The target is a helix-turn-helix transcriptional regulator from Alphaproteobacteria, and the sequence used here may represent a single domain of it. The binding site spans helical segments and adjoining loops, with a mixture of acidic and basic side chains. The binder is an antibody Fv. All structures and binding effects described here are predicted by computation, and none is a laboratory measurement.

Target sequence: MLGTELPEWRSRNRFTQDTLRMALGVKSRQTIITWEKSTEPLPRLVELALMTLERFPEERKVTTLATVHRTPIPASF

Starting design: VH: EVTLKESGPALVKPTQTLTLTCTFSGFSLSTNYIPAGWIRQPPGKALEWLANIYLSDKKDYNPSLKNRLTISKDTSKNQVVLTMTNMDPVDTATYYCARGFAEGLDVWGQGTMVTVSS VL: DIQMTQSPSSLSASVGDRVTITCLASEDVYGLLAWYQQKPGKAPKLLIYAADRLQSGVPSRFSGSGSGTDYTLTISSLQPEDFATYYCQQDTRPPQTFGGGTKVEIK

Modelled complex:
């Protein structure tokens, strides 16, 4: 999936940029914005995360985001 | 500024096919990822979603009407077209085109009233 | 299909009143809930998206809250232009479904 294909994927899967960043554990909406401008394929790790969210709707909840400190996913790839 | 305008017949006879066209201004159907779609509202009743179309030409239909609905786009005219077959008096409603993000429909047309009667 | 139940179906209120409208979903909608205002003969207008986010150009007296299945639209001080019908809508999956509406009338 190219970064420029993410906005449609996100719309079909009912994510805003903000709810998608929360579901992925990404700190800033700007990271999603940067990905969406890229003509390069998304990182494999990100693609796997998106496949998981599409297949398992219960993973769309961000129940532990506030209690879990995670290393941010890079904005560029 | 984004505007949408519905066009089509105000009166349709039972069993006929309804064709509605939505013309977009200030928003490109060939380059913008935001989906476009159709919603109807029978007089005095709640809103009912009908169909969406995406930039990639993927489509979603209301399952209760799927066999009767076709949505398409003409990017050269910046238009979205809805076709609904086998019209019945219960299909009398105001038909809206709209566009929206995943959580909301942020721009609507003014709507067009379609009456289905003999 | 996800069913949306609005309450009350109608209410009467005076200018300056605090108005609360509720929306119950038949299953979790994960905050993917919008609120619309509709005046007679007009298209709906988006007020609130993602449960609690105010749409651009909407007065700050409108607010949304809730999570899971329970959501609320609040008008903190009702104005004359706020007499309308209000709808909630979930968009977690097709078909997107709307509540039955709440008509807010002048007392």
């Amino acid at each position: 999936m190219l970064g420029t294909e993410l906005p449609e994927w996100r719309s079909r899967n009912r994510f805003t940029q903000d709810t998608l960043r929360m579901a992925l554990g990404v700190k800033s909406r700007q990271t999603i914005i940067t990905w969406e401008k890229s003509t390069e394929p998304l990182p494999r790790l990100v693609e796997l995360a998106l496949m998981t969210l599409e297949r398992f709707p219960e993973e769309r909840k961000v129940t532990t985001l506030a209690t879990v400190h995670r290393t941010p996913i890079p904005a560029s790839f | 500024e984004v505007t949408l305008k519905e066009s089509g017949p105000a009166l349709v006879k039972p069993t006929q096919t309804l064709t509605l066209t939505c013309t977009f201004s200030g928003f490109s159907l060939s380059t913008n990822y935001i989906p476009a779609g159709w919603i109807r509202q029978p007089p005095g009743k709640a809103l009912e979603w009908l169909a969406n179309i995406y930039l990639s030409d993927k489509k979603d239909y209301n399952p209760s009407l799927k066999n009767r609905l076709t949505i398409s786009k003409d990017t050269s005219k910046n238009q979205v077209v809805l076709t609904m077959t086998n019209m019945d008096p219960v299909d009398t409603a105001t038909y809206y085109c709209a566009r929206g993000f995943a959580e909301g429909l942020d721009v609507w047309g003014q709507g067009t009233m379609v009456t289905v009667s003999s | 299909d996800i069913q949306m139940t609005q309450s009350p179906s109608s209410l009467s209120a005076s200018v300056g009143d605090r108005v609360t409208i509720t929306c119950l979903a038949s299953e979790d909608v994960y905050g993917l809930l919008a609120w619309y205002q509709q005046k007679p003969g007009k298209a709906p207008k988006l007020l609130i998206y993602a449960a609690d986010r105010l749409q651009s150009g909407v007065p700050s007296r409108f607010s949304g809250s809730g999570s899971g299945t329970d959501y609320t639209l609040t008008i903190s001080s009702l104005q004359p232009e706020d007499f309308a019908t209000y709808y909630c809508q979930q968009d977690t999956r097709p078909p997107q479904t709307f509540g039955g509406g709440t008509k807010v009338e002048i007392k």

Binder residues carry the prefix VH or VL, and unprefixed residues belong to the target. Numbering is sequential along each chain and follows no antibody scheme. Each variant is made from, and compared with, the best design so far, called the baseline.

## Variant 1: VH positions 35 and 56

VH P35->S replaces a proline that only grazes S11, and VH S56->N replaces a serine that hydrogen bonds to E8 through both backbone and side chain. When introduced into this binder, the pair greatly impairs predicted binding. No reliable pose emerges, so the loss could reflect a changed loop shape, disturbed bonds to E8, or both.

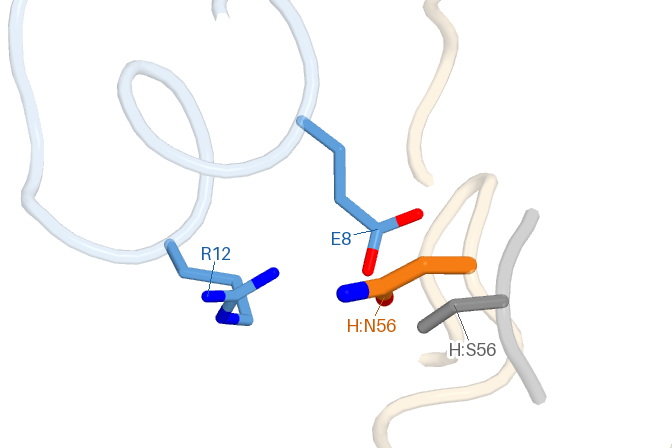
VH S56->N overlaid on the baseline pose near E8 and R12, with the old side chain gray, the new one orange and target residues blue. Dashes in these pictures mark polar contacts in a single prediction; only those that persist from model to model count as bonds in the text.

## Variant 2: VH positions 56 and 60

VH S56->K changes the same partner of E8, while VH D60->Y replaces an aspartate in marginal contact with R14. Together they make predicted binding little different. The binder adopts another pose, in which VH K56 forms a salt bridge with E5 and VH Y60 hydrogen bonds to E8. These contacts may simply compensate for those given up.

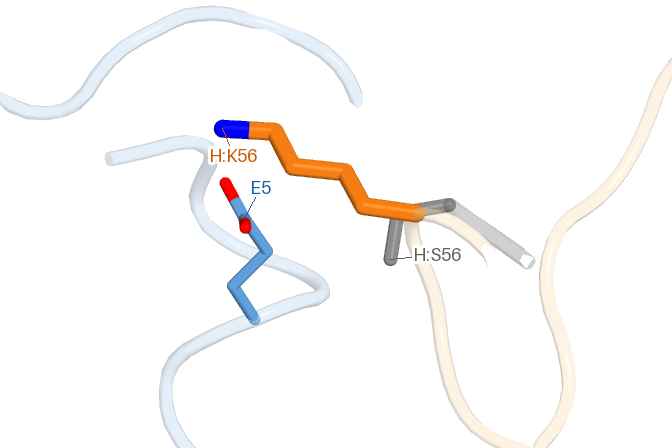
VH S56->K near E5, with the baseline overlaid on the variant's pose.

## Variant 3: VH position 55

VH L55->S removes a leucine that brushes E8. This replacement has an essentially neutral influence on modelled binding. The serine hydrogen bonds to E8 and, as the pose shifts, VH E103 gains a salt bridge with R10. Packing is lost from VH Y33 and VH A102, however, which plausibly cancels the gains.

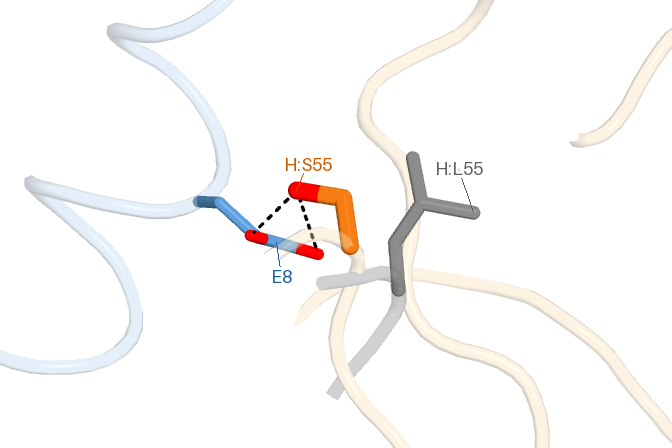
VH L55->S beside E8.

## Variant 4: VH position 58

VH K58->E reverses the charge of a lysine that rests against the similarly positive R12. Predicted binding with this replacement worsens sharply, and the complex cannot be placed with confidence. The contact with R12 does not explain this, since glutamate should complement arginine. Repulsion from nearby E8 is one possibility.

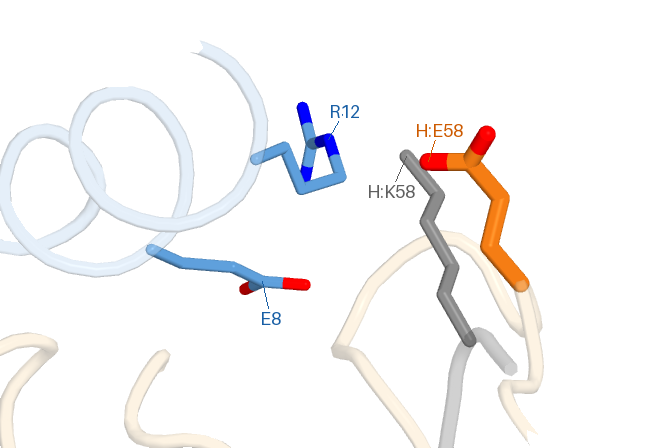
VH K58->E with E8 and R12.

## Variant 5: VH position 56 and VL position 32

VH S56->G removes the hydroxyl that bonds to E8, and VL L32->V shortens a side chain lying against R14. Adding both to the binder should make binding weaker. There is no dependable pose, and either the missing hydrogen bond or reduced packing could be responsible.

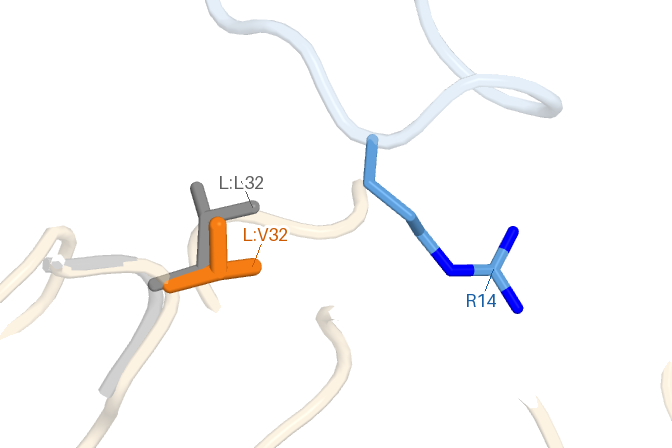
VL L32->V near R14, overlaid on the baseline pose.

## Variant 6: VH position 54

VH Y54->R replaces a CDR-H2 tyrosine that contacts E8, S11 and R12 and hydrogen bonds to R14. Computed affinity afterwards stands far below that of the baseline. The model settles on no clear arrangement. Arginine probably fits poorly because it gives up the aromatic ring and brings positive charge close to two target arginines.

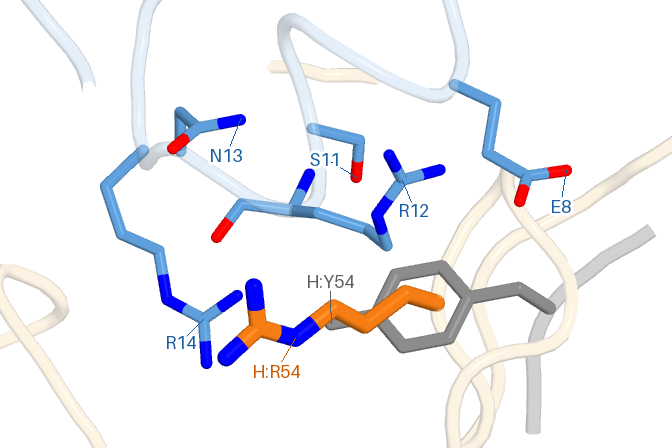
VH Y54->R among E8, S11, R12 and R14, overlaid on the baseline pose.

## Variant 7: VH position 33

VH Y33->E replaces a CDR-H1 tyrosine that covers P7 and E8 and hydrogen bonds to R10. In this binder, the glutamate severely impairs predicted binding. Although the pose is unresolved, a likely reason is that a carboxylate offers P7 little nonpolar surface and repels E8.

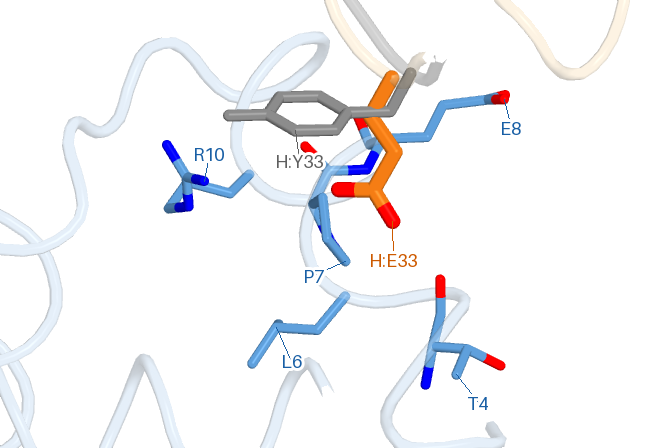
VH Y33->E near P7, E8 and R10, overlaid on the baseline pose.

## Variant 8: VH position 56

VH S56->E puts an acid in place of the serine bonded to E8. It makes modelled binding much weaker, leaving no trustworthy pose. Exchanging a hydrogen bond donor for a negative charge is presumably unfavorable so close to E5 and E8.

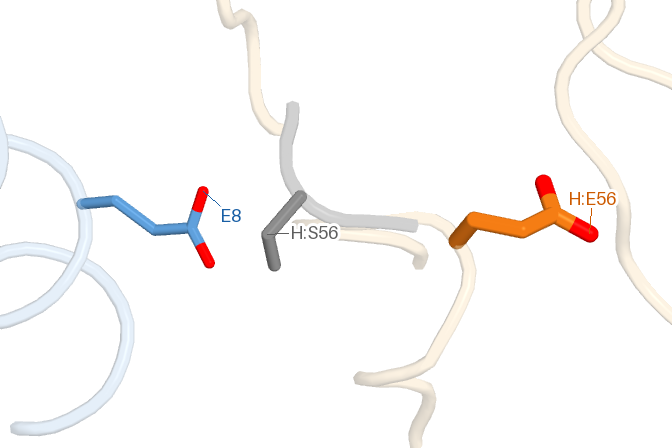
VH S56->E beside E8, overlaid on the baseline pose.

## Variant 9: VH position 33

VH Y33->W enlarges the aromatic residue that meets P7, E8 and R10. This replacement is predicted to favor binding, and it is carried forward. The tryptophan lies across P7, E8 and S11. Its broader ring appears to outweigh the loss of the hydrogen bond to R10 and of the contact between VH A102 and F15.

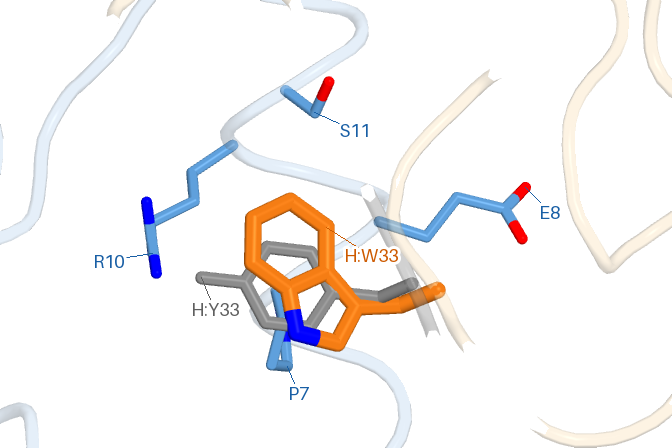
VH Y33->W with P7, E8, R10 and S11.

## Variant 10: VH positions 35 and 101

VH P35->W replaces the proline at the edge of S11, and VH F101->K replaces a CDR-H3 phenylalanine packed against that serine. Predicted binding with the pair improves greatly, and both enter the baseline.

VH W35 now presses on S11 and R14, whereas VH K101 scarcely reaches R14. VH N32 gains contacts with T4, P7 and E8, while VH W33 and VH Y54 lose their packing with S11. The new tryptophan may fill space that proline left open, but neither replacement is tested alone.

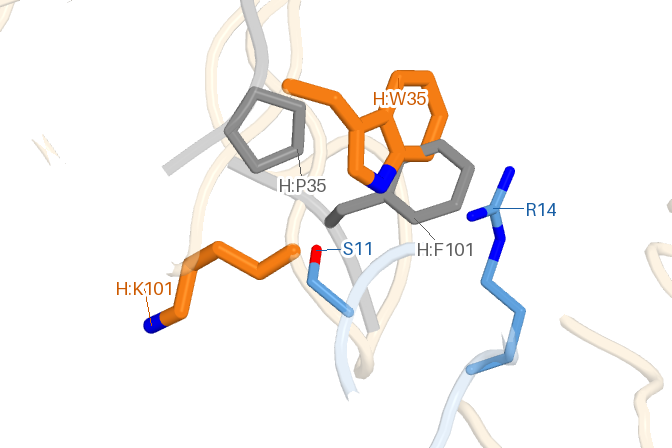
VH P35->W and VH F101->K with S11 and R14.

## Variant 11: VH position 54 and VL position 30

VH Y54->D removes the tyrosine touching E8, R12 and R14, and VL Y30->W enlarges one lying on P57, E58 and R60. Adding these replacements is expected to make binding far weaker. No reliable pose is available. Losing the VH Y54 ring would be consistent with variant 6, although the VL tryptophan may also contribute.

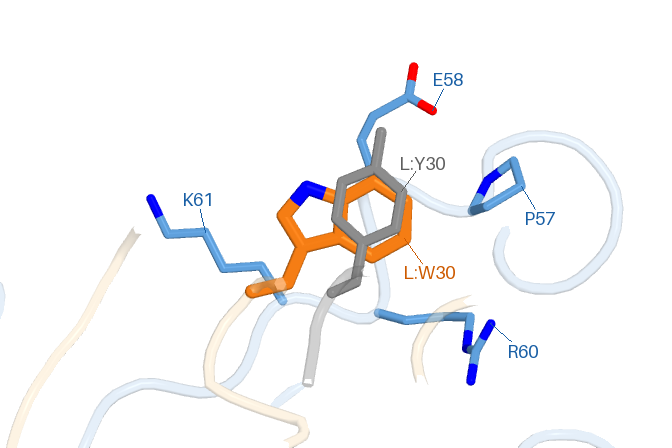
VL Y30->W with P57, E58, R60 and K61.

## Variant 12: VH positions 32 and 54

VH N32->S alters a residue that contacts P7 and hydrogen bonds to the backbone of T4 and E8. It accompanies VH Y54->N, at the tyrosine engaging E8, R12 and R14. Predicted affinity falls far below that of the baseline, and the pose is uncertain. Because asparagine is neutral, the result suggests that the ring itself matters, though the serine's share is unknown.

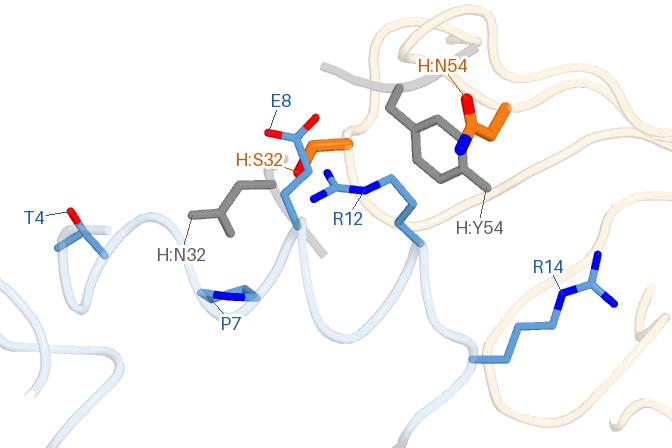
VH N32->S and VH Y54->N with T4, P7, E8, R12 and R14.

## Variant 13: VH positions 32 and 33

VH N32->D changes the same partner of T4, P7 and E8, and VH W33->G removes the ring resting on P7. When introduced together, they have little effect on predicted binding. VH D32 retains only the packing with P7, but the backbones of VH G33 and VH L55 gain hydrogen bonds to S11 and E8, respectively. These bonds may compensate, and the ring may matter less once VH W35 is present.

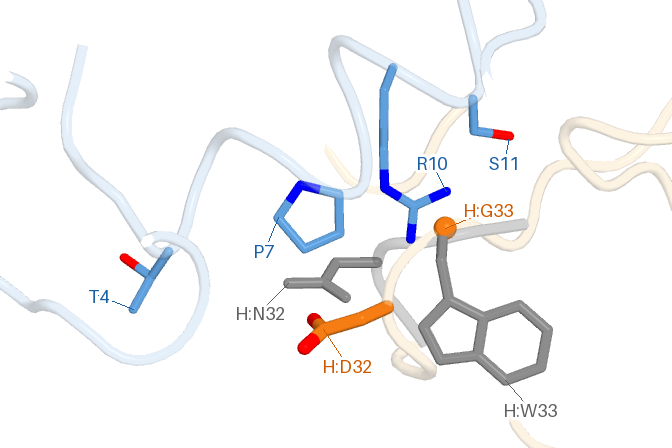
VH N32->D and VH W33->G with T4, P7, R10 and S11.

## Variant 14: VH positions 55 and 56

VH L55->S and VH S56->K replace the leucine that skims E8 and the serine that hydrogen bonds to it. They make computed binding stronger, and both are retained. VH K56 forms a salt bridge with E5 and lies along E8, while VH S55 remains peripheral. Charge complementarity is a plausible reason, but each replacement has already appeared in a neutral variant, so the benefit seems to depend on context.

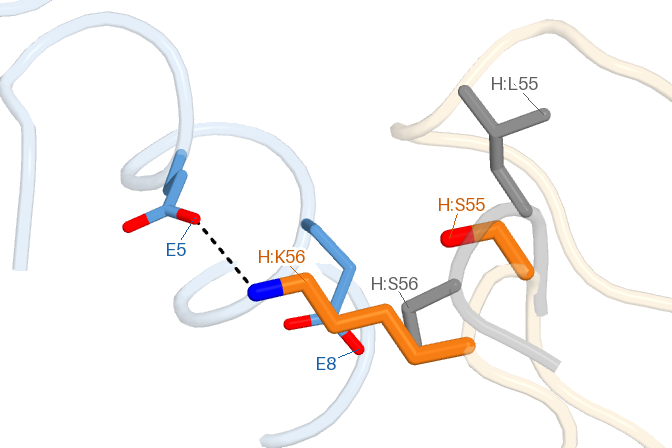
VH L55->S and VH S56->K with E5 and E8.

## Variant 15: VH position 55 and VL position 30

VH S55->H enlarges the serine bordering E8, and VL Y30->I replaces the tyrosine now against P57, E58 and K61. This pair strongly disfavors binding in the model. The histidine meets E8, the isoleucine contacts P57, R60 and K61, and VH Y54 loses its packing with R14. These modest rearrangements do not clearly explain so large a decline.

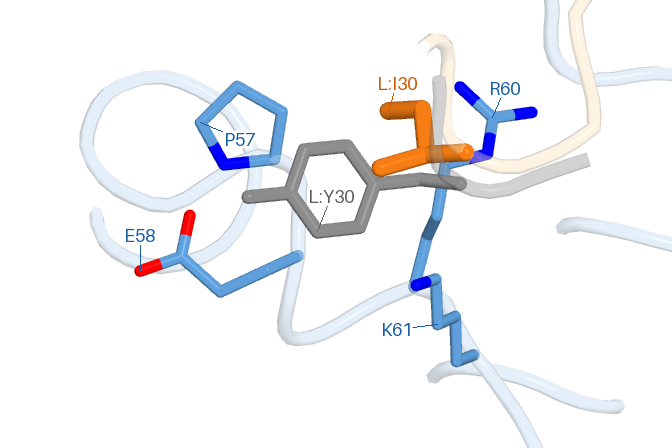
VL Y30->I with P57, E58, R60 and K61.

## Variant 16: VL positions 28 and 32

VL D28->L replaces an aspartate that forms a salt bridge with K61, and VL L32->F enlarges the leucine against R14 and R60. Predicted binding with both worsens. VL L28 makes no steady contact, whereas VL F32 keeps the same partners, so the lost salt bridge is the likelier cause.

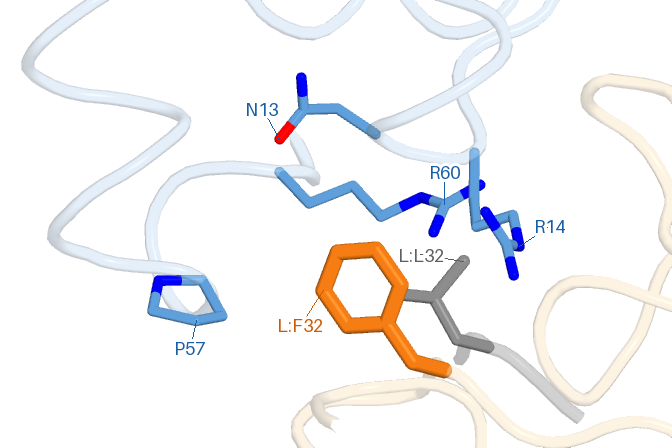
VL L32->F with N13, R14, P57 and R60.

## Variant 17: VH position 101

VH K101->I replaces a lysine in faint contact with S11 and R14. Adding it is expected to leave binding about the same, and the baseline keeps its lysine. The isoleucine only grazes S11, and VH A102 loses its packing with R14. Neither lysine nor isoleucine seems to contribute much directly.

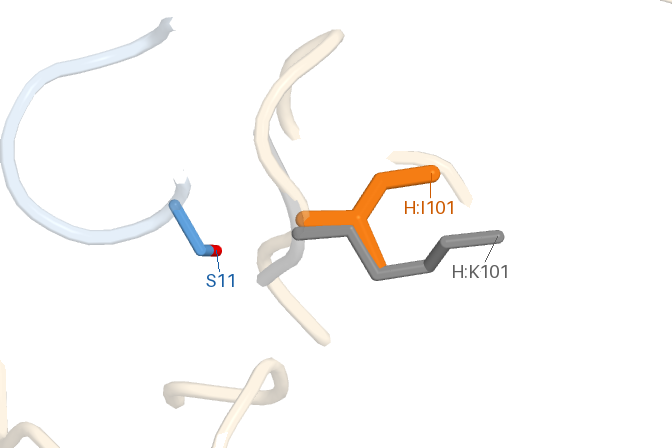
VH K101->I beside S11.

## The resulting design and the target's preferences

The best design overall is variant 14, which carries VH Y33->W, VH P35->W, VH L55->S, VH S56->K and VH F101->K, with VL unchanged. Its interface is modelled with confidence, and its predicted binding is far better than that of the starting design.

Final design: VH: EVTLKESGPALVKPTQTLTLTCTFSGFSLSTNWIWAGWIRQPPGKALEWLANIYSKDKKDYNPSLKNRLTISKDTSKNQVVLTMTNMDPVDTATYYCARGKAEGLDVWGQGTMVTVSS VL: DIQMTQSPSSLSASVGDRVTITCLASEDVYGLLAWYQQKPGKAPKLLIYAADRLQSGVPSRFSGSGSGTDYTLTISSLQPEDFATYYCQQDTRPPQTFGGGTKVEIK

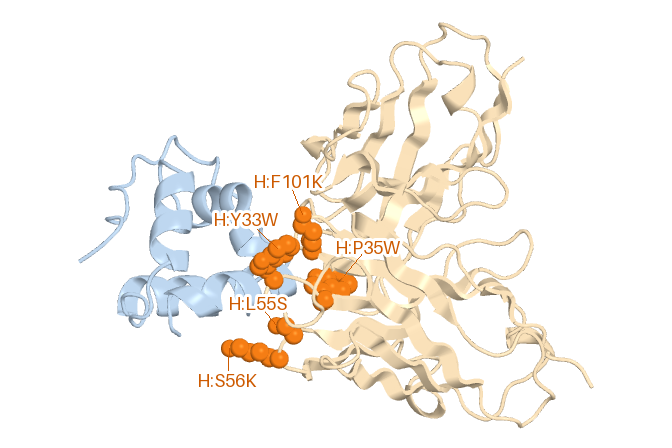
The final complex, with the target pale blue, the binder pale orange and side chains that differ from the start as orange spheres.

The predictions favor a binder that covers the target from P7 to R14 with aromatic side chains. R14 is central, surrounded by VH W35, VH Y54, VH A102 and VL L32 and paired with the acidic VL D91. Tyrosine is preferred at VH 54, and tryptophan at VH 35 is part of the largest predicted gain. Tryptophan also suits VH 33, although glycine is tolerated there alongside VH D32 and VH W35. VH 101 accepts either lysine or isoleucine.

Around this core, the predictions favor complementary charges: lysine at VH 56 for E5, aspartate at VL 28 for K61, and arginine at VL 53 for D18, though the last is never varied. VH 58 prefers lysine to glutamate despite the neighboring R12.

The clearest things to avoid are glutamate at VH 33, VH 56 or VH 58 and arginine at VH 54, each of which alone greatly weakens predicted binding. Replacing VL D28, VL Y30 or VL L32 also appears unfavorable, but that evidence comes only from paired replacements.